The target is an Actinomycetota protein annotated as "polyketide cyclase / dehydrase and lipid transport".

Target sequence: MSSRTDPPLFPGWMRSLGAVWGATAEEMAAAYPCDEEVPNPAEVWFRAVSVRAPRPTAFRWLCQLRVASYSDDPLDGGGLRSPRTLTPGVERLAMGQRFMTVFRLVSFSPDDHITLRLTEPRAVARYGPLTLTYAVRDAGSGATRLVVKLNLGERGDGLLPRARRQALAWADLCMMRRQLLTLRDLAEAASASPSPGRRTP

Starting minibinder sequence: PSRDEQFLDDLKPVLAKVFKKLFDGTFDDKDHEQFKEDMKALKEKYFKDGSKEASDEYEELSKDIIEFGRGELELLKQ

Backbone model:
């Protein structure tokens, strides 16, 4: 199997590093459900990875974010404390379900997207209003693009509030890069060895 | 680019260096001192004749930058 190069944490052109990682121009131009929650965002961030697994498999791993964030585990898997297999029934979504401790589910479409709103009061005070969409899109040959759009609401237009949001984007990027690469690896491992009670095309 | 945009562009590499080390666990006292020097240089370049209120707001930004790296990890580990 040919190796795949992950998008680097620090690409050579640093002007947009905190705001955009791994996403294509086409993916950034598309519409996402989080746009209805935060229609005039102060900041828009994008993260994306390619997943060598079918879209439904990748989607089930998004649902697993009800159980763990996968954002602070080692990327090599040596110390992964979060579950390495899907929790039974995790794909049974309902509005208002808690994701990653501080978010609630506000919209979803099976095998397509989940959309989460930041609801924990201390997090809202620290980051402002925040809604994000995790979307999965077919990429051909049984592969998937996992794209995340984050819309941040207004907390001020001055220069220093803008600088503060740059720092927030970097903090989020460091955590989300770990999350997406971990979910990718778990989804790819699950696709290569499907569970006995499931068949994939 | 405007002077505001120049400040934001100059801040990006400072943030990248800090957050890389904060998130990989290698951020030490020497890195913290370097960060303070970098922020002091940016303050002198872009805010040297600012009011006391602007200076105080800038110092809060400097504190927030470090807090975001540490605070985001703690919040998300819940």
């Amino acid at each position: 199997m040919s190796s795949r190069t992950d998008p680097p944490l620090f690409p050579g052109w640093m002007r947009s590093l905190g705001a955009v990682w791994g996403a294509t121009a086409e993916e950034m131009a598309a519409a996402y459900p989080c746009d209805e929650e935060v229609p005039n965002p102060a900041e828009v961030w994008f993260r994306a990875v390619s997943v060598r697994a079918p879209r439904p498999t990748a989607f089930r791993w998004l649902c697993q974010l009800r159980v763990a964030s996968y954002s602070d585990d080692p990327l090599d898997g040596g110390g992964l404390r979060s579950p390495r297999t899907l929790t039974p029934g995790v794909e049974r979504l309902a509005m208002g379900q808690r994701f990653m401790t501080v978010f609630r589910l506000v919209s979803f479409s099976p095998d397509d997207h989940i959309t989460l709103r930041l609801t924990e009061p201390r997090a809202v005070a620290r980051y402002g209003p925040l809604t994000l969409t995790y979307a999965v899109r077919d990429a051909g040959s049984g592969a998937t693009r996992l794209v995340v759009k984050l819309n941040l609401g207004e907390r001020g237009d001055g220069l220093l509030p803008r600088a503060r949001r740059q720092a927030l984007a970097w903090a989020d990027l460091c955590m989300m890069r770990r999350q997406l690469l971990t979910l990718r690896d778990l989804a790819e491992a699950a696709s290569a060895s499907p569970s006995p009670g499931r068949r994939t095309p | 680019p405007s002077r505001d945009e120049q400040f934001l562009d100059d801040l990006k590499p400072v943030l990248a260096k800090v957050f890389k080390k904060l998130f990989d666990g290698t951020f030490d006292d020497k890195d913290h001192e370097q960060f303070k020097e970098d922020m002091k240089a940016l303050k002198e370049k872009y805010f040297k004749d600012g009011s006391k209120e602007a200076s105080d707001e800038y110092e809060e930004l400097s504190k927030d930058i470090i807090e975001f790296g540490r605070g985001e990890l703690e919040l998300l580990k819940q």

All structures and binding effects here are computed predictions, and experiments might show otherwise.

Q: What does L75R+Q78R, at the binder's C-terminal end, do to the starting design?

A: Predicted binding is improved, and this candidate becomes the running best. Arg78 trades glutamine's contacts with target Thr101 for a salt bridge to target Asp72. Arg75 has no steady partner, while binder Leu76 takes over the packing on target Ala123. The new charge pair may help, but this comparison cannot separate the replacements.

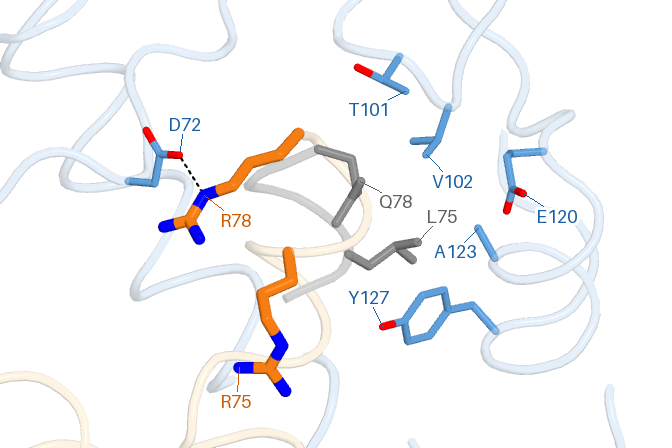
L75R+Q78R, with old side chains gray, new ones orange, and target residues, including Asp72, Thr101 and Ala123, blue. In every panel, a dashed line is a polar contact in that particular model; the text counts only contacts that most of the models share.

Q: How does A16E+R78P compare with the running best?

A: Predicted binding is essentially unchanged, so neither replacement is kept. The pose shifts, but Glu16 in helix 1 lies against target Trp170 as alanine did. Pro78 gives up the salt bridge to target Asp72, suggesting that the bridge is dispensable or its loss is offset.

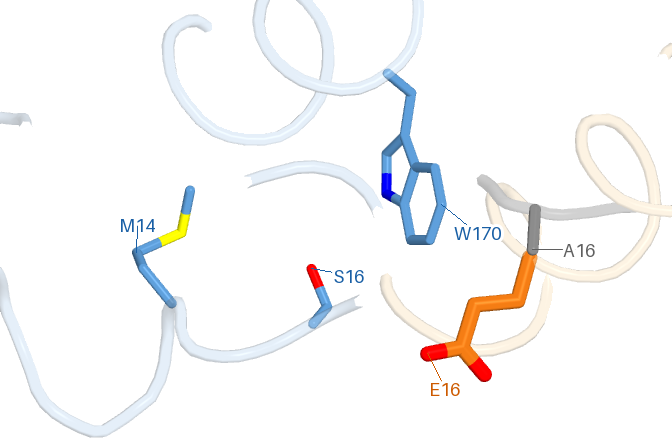
A16E beside target Met14, Ser16 and Trp170.

Q: What happens with F47E+L61E, in helices 2 and 3?

A: The pair is predicted to destabilize the complex greatly and is discarded. Binder Phe47 had covered target Leu159 and Leu160, and binder Leu61 had met target Ala163 and Arg164. No reliable pose emerges, plausibly because charged groups are costly to bury against a largely nonpolar patch.

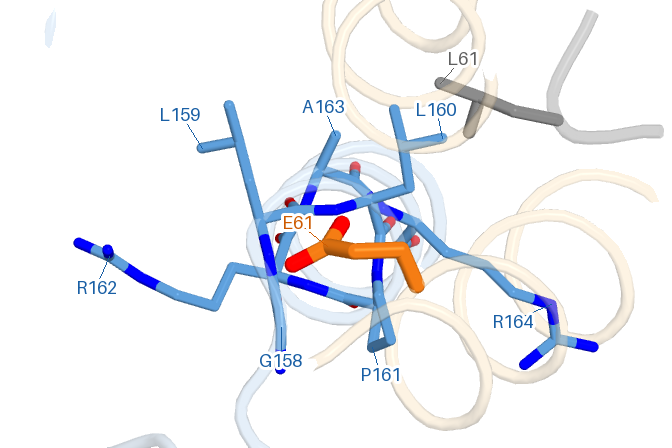
L61E laid onto the earlier pose, near target Leu160, Ala163 and Arg164.

Q: What is the effect of R75L alone?

A: Predicted binding is reduced, so Arg75 stays. Leucine only grazes target Val102 and Ala123, and in the shifted pose binder Phe7 and Tyr58 lose target Leu160. Arginine had no steady contact, so its advantage in this background seems indirect.

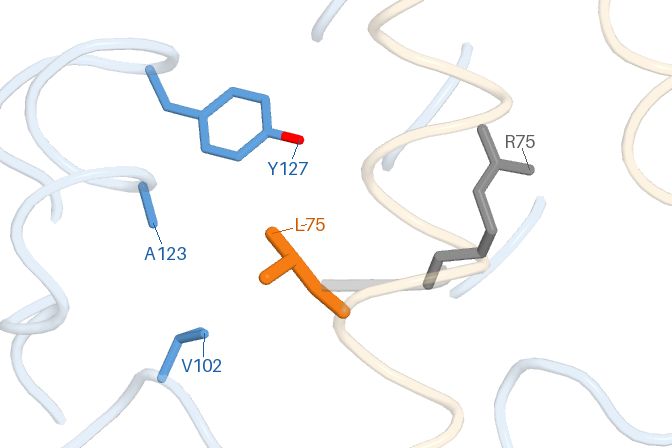
R75L near target Val102, Ala123 and Tyr127.

Q: How does E5R+F68G fare?

A: Predicted binding is sharply reduced, and the candidate is dropped. Binder Glu5 had a salt bridge to target Arg162, while Phe68 in helix 3 lay against target Tyr127, Arg164, Ala167 and Leu168. The binder can no longer be placed with confidence. Charge repulsion, lost packing and glycine's tendency to loosen helices could all contribute.

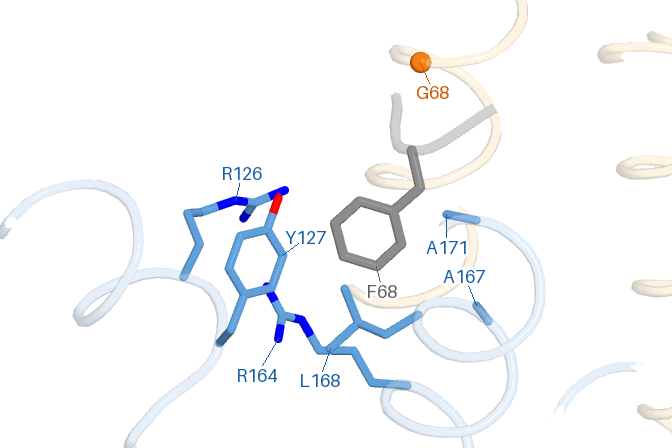
F68G laid onto the earlier pose, among target Tyr127, Arg164, Ala167 and Leu168.

Q: What follows from E57D+F68Y, both in helix 3?

A: This candidate is predicted to destabilize the complex and is not kept. The shorter Asp57 hardly reaches target Leu160, where glutamate had packed. The pose shifts, and Tyr68 meets target Ala171 and Cys174 in place of phenylalanine's partners. Either replacement could be responsible.

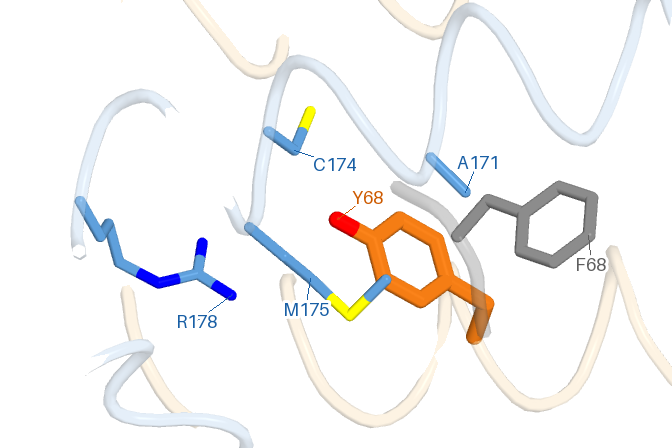
F68Y near target Ala171, Cys174 and Met175, with the old binder laid onto the new pose.

Q: What does L15N do in helix 1?

A: It reduces predicted binding, so Leu15 remains. Leucine rested against target Gln166, Ala167 and Trp170; asparagine hydrogen-bonds to the first and still touches the other two. The bond apparently does not repay the cost of placing a polar amide on a mostly nonpolar surface.

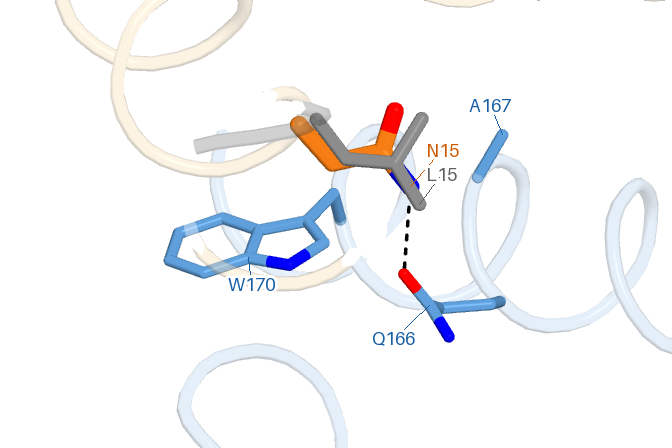
L15N with target Gln166, Ala167 and Trp170.

Q: What about L11S, one helical turn earlier?

A: A large destabilization of the complex is predicted, and Leu11 is retained. Leucine covered target Ala163, whereas the serine candidate has no dependable pose. A small polar side chain probably cannot supply the bulk needed opposite alanine's methyl group.

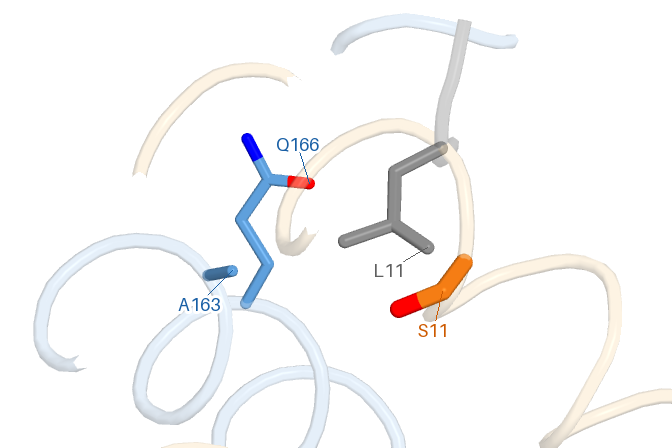
L11S laid onto the earlier pose, beside target Ala163 and Gln166.

Q: How does the complex respond to K12T+K77T?

A: Predicted binding is greatly reduced, and both lysines stay. Binder Lys12 had hydrogen-bonded to the backbone of target Arg15, and binder Lys77 had a backbone hydrogen bond with target Thr101. Thr12 instead touches target Met14, and Thr77 has no steady partner. The shifted pose also breaks the bridge from binder Glu5 to target Arg162, so the damage may extend beyond the replaced positions.

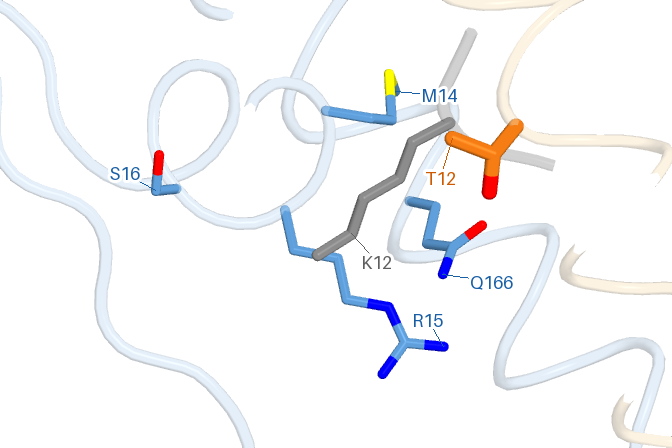
K12T near target Met14, Arg15 and Gln166.

Q: What is the result of P13A in helix 1?

A: It is predicted to stabilize the complex and joins the running best. Neither residue contacts the target steadily, so the likely cause is that alanine restores a helical backbone hydrogen bond that proline cannot donate. The binder settles differently: its Leu8 gains a backbone hydrogen bond with target Gln166, and its Phe19 and Phe23 reach target Cys174 and Leu173, respectively.

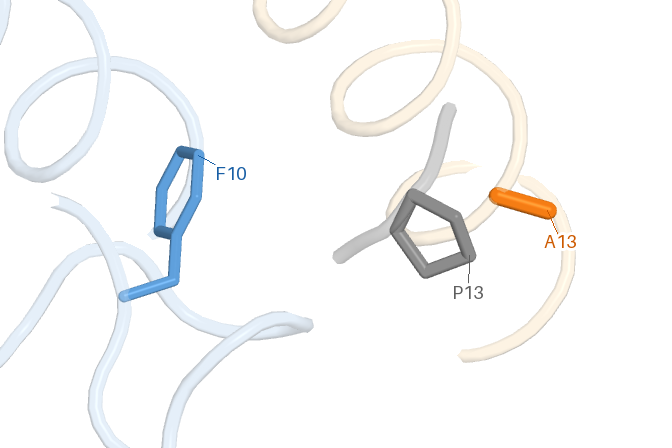
P13A with target Phe10.

Q: What does R78Q do at the binder's last residue?

A: Predicted binding is about the same, and the running best keeps Arg78. In the current pose arginine pairs with target Asp73, while glutamine merely brushes target Pro74. A terminal salt bridge seems to be worth little here, perhaps because water competes for both charges.

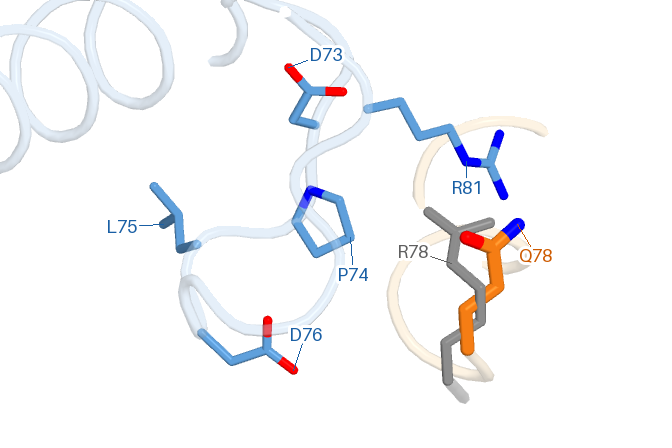
R78Q near target Asp73, Pro74 and Arg81.

Q: How does L15V+F68V compare?

A: The two valines are predicted to destabilize the complex and are set aside. Val15 keeps target Trp170 but loses Gln166 and Ala167. Val68 touches target Trp170 and Ala171 without phenylalanine's reach to Cys174 and Met175. Valine's short side chain and modest helix preference could matter at either position.

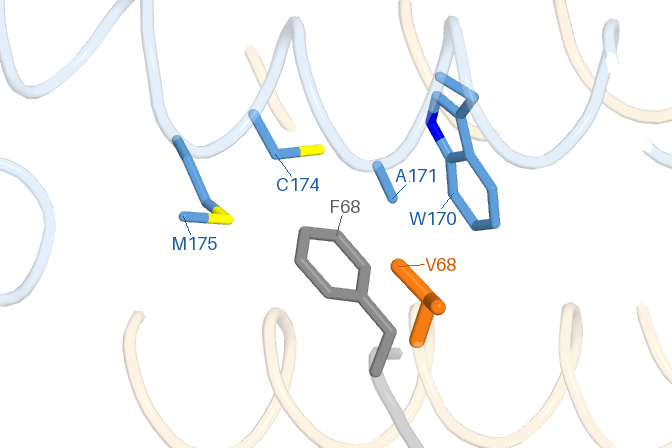
F68V with target Trp170, Ala171, Cys174 and Met175.

Q: What happens with F68A alone?

A: Predicted binding is greatly reduced, so Phe68 stays. The ring spanned target Ala171, Cys174 and Met175, whereas alanine touches only Trp170. Binder Leu15 also loses target Gln166 and Ala167. This single replacement suggests that bulk at position 68 helps seat the wider interface.

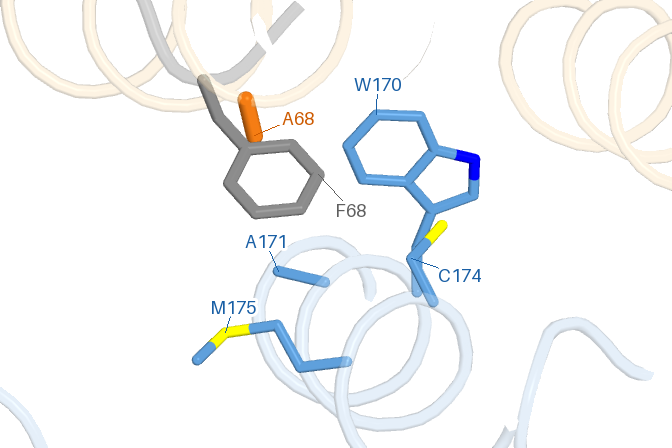
F68A with target Trp170, Ala171, Cys174 and Met175.

Q: What is the effect of F47M+E72D?

A: The candidate has reduced predicted binding and is not carried forward. Met47 still meets target Leu160, and binder Asp72 keeps the salt bridge to target Arg178 but lacks glutamate's packing on target Cys174. The pose shifts, separating binder Leu15 from target Trp170. Shape or reach may therefore matter even when chemical character is preserved.

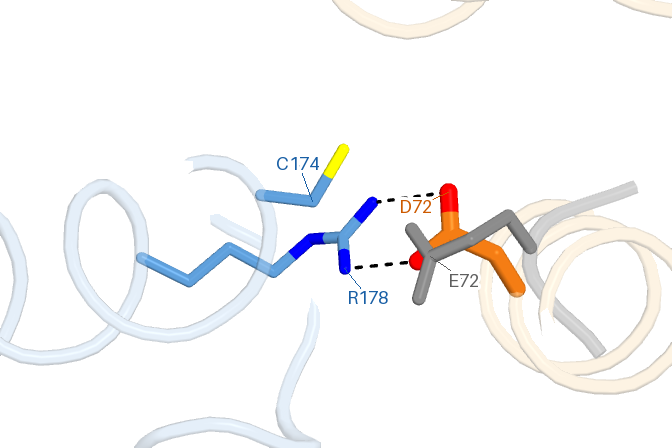
E72D beside target Cys174 and Arg178.

Q: How does L11Y+R78N fare?

A: There is no clear change in predicted binding, and the running best stands. Tyr11 retains the packing on target Ala163, hydrogen-bonds to its backbone and reaches target Gln166. Asn78 loses the bridge to target Asp73. Read alongside the serine result, this suggests that position 11 needs a substantial side chain, though not necessarily leucine.

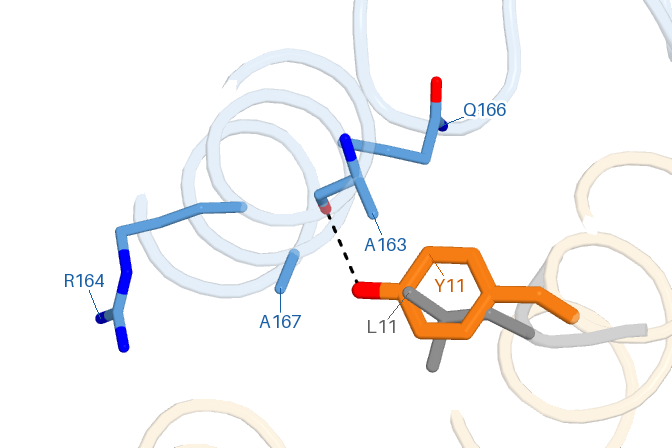
L11Y near target Ala163, Gln166 and Ala167.

Q: What does F19Q+R75L do, in helices 1 and 3?

A: Together they are predicted to stabilize the complex, and both enter the running best. Gln19 keeps phenylalanine's contact with target Trp170 but exchanges Ala171 and Cys174 for Leu17. Binder Arg75 had paired with target Asp72 while lying close to the like-charged target Arg178; leucine now packs against both and against target Pro74. Relief of that repulsion may help, and leucine faced different neighbors when it fared worse earlier. Neither replacement can be credited alone.

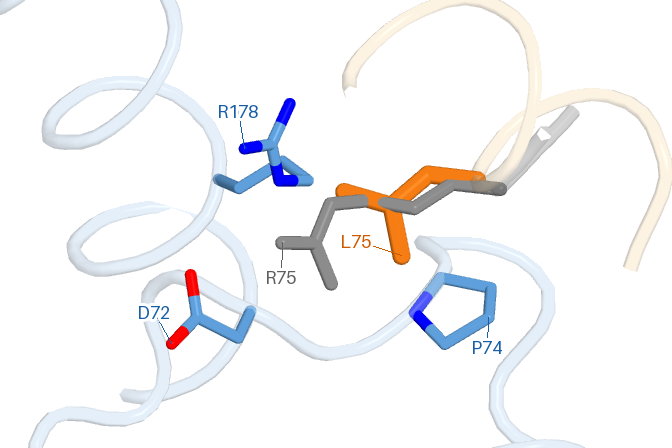
R75L with target Asp72, Pro74 and Arg178, the old binder laid onto the new pose.

Q: What follows from L22E+E72D?

A: Predicted binding is reduced, and the pair is rejected. Binder Leu22 only skimmed target Cys174, whereas Glu22 forms a salt bridge to target Arg178. However, binder position 72 loses its own bridge to that arginine, and the shifted pose strips binder Leu75 of its packing. One bridge seems simply to replace another, at a cost nearby.

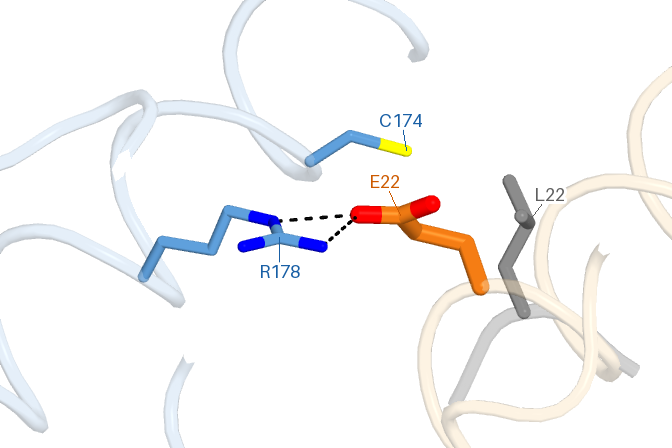
L22E beside target Cys174 and Arg178.

Q: How does L8M+F68I compare?

A: Predicted binding is roughly unchanged, leaving the running best in place. Met8 preserves the packing on target Leu159, Arg162 and Ala163, though not the backbone hydrogen bond with Gln166. Ile68 holds target Trp170 and Ala171 but loses Cys174 and Met175. Valine had the same partners, so contacts alone do not explain the different outcomes; isoleucine's extra bulk, the accompanying replacements or the changed background might.

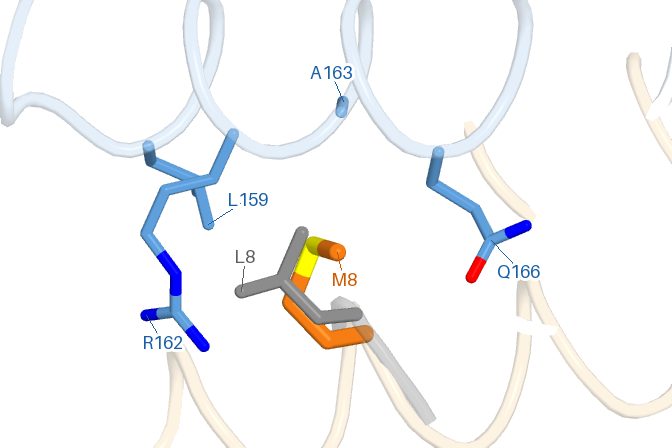
L8M among target Leu159, Arg162, Ala163 and Gln166.

The best design overall is the candidate produced by F19Q+R75L, with predicted binding greatly improved over the start. Because position 75 returns to leucine, its net replacements are P13A+F19Q+Q78R.

Final sequence: PSRDEQFLDDLKAVLAKVQKKLFDGTFDDKDHEQFKEDMKALKEKYFKDGSKEASDEYEELSKDIIEFGRGELELLKR

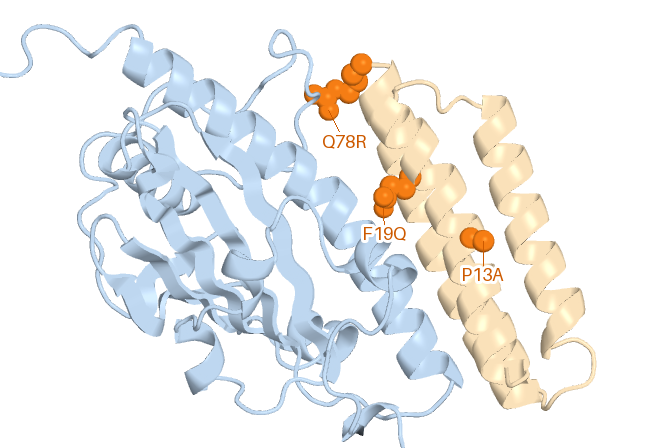
The whole final complex, with the target pale blue, the binder pale orange and side chains that differ from the start as orange spheres.

The predictions favor a binder that lays a broad nonpolar face along the target's helical stretch from Leu159 to Arg178. At one end, binder Phe7, Leu8, Leu11, Phe47, Tyr58 and Leu61 cover target Leu159, Leu160 and Ala163, with methionine at 8 and tyrosine at 11 apparently tolerated. Around target Trp170, they favor leucine at binder position 15 and a large hydrophobic residue at 68, either phenylalanine or possibly isoleucine. Alanine is preferred to proline at 13, and Gln19 with Leu75 is favored as a pair.

Acidic binder residues flank this face: Glu5 pairs with target Arg162, Asp64 with target Arg126 and Arg164, and Glu72 with target Arg178. The side chain at binder position 78 seems to matter little.

The predictions argue most directly against serine at 11, asparagine at 15 and alanine at 68. Paired replacements also caution, less specifically, against charging 47 and 61, reversing the charge at 5, shortening Glu72, putting glycine, valine or tyrosine at 68, and exchanging Lys12 and Lys77 for threonine. An added hydrogen bond or salt bridge is no assurance of better predicted binding when it costs nonpolar packing.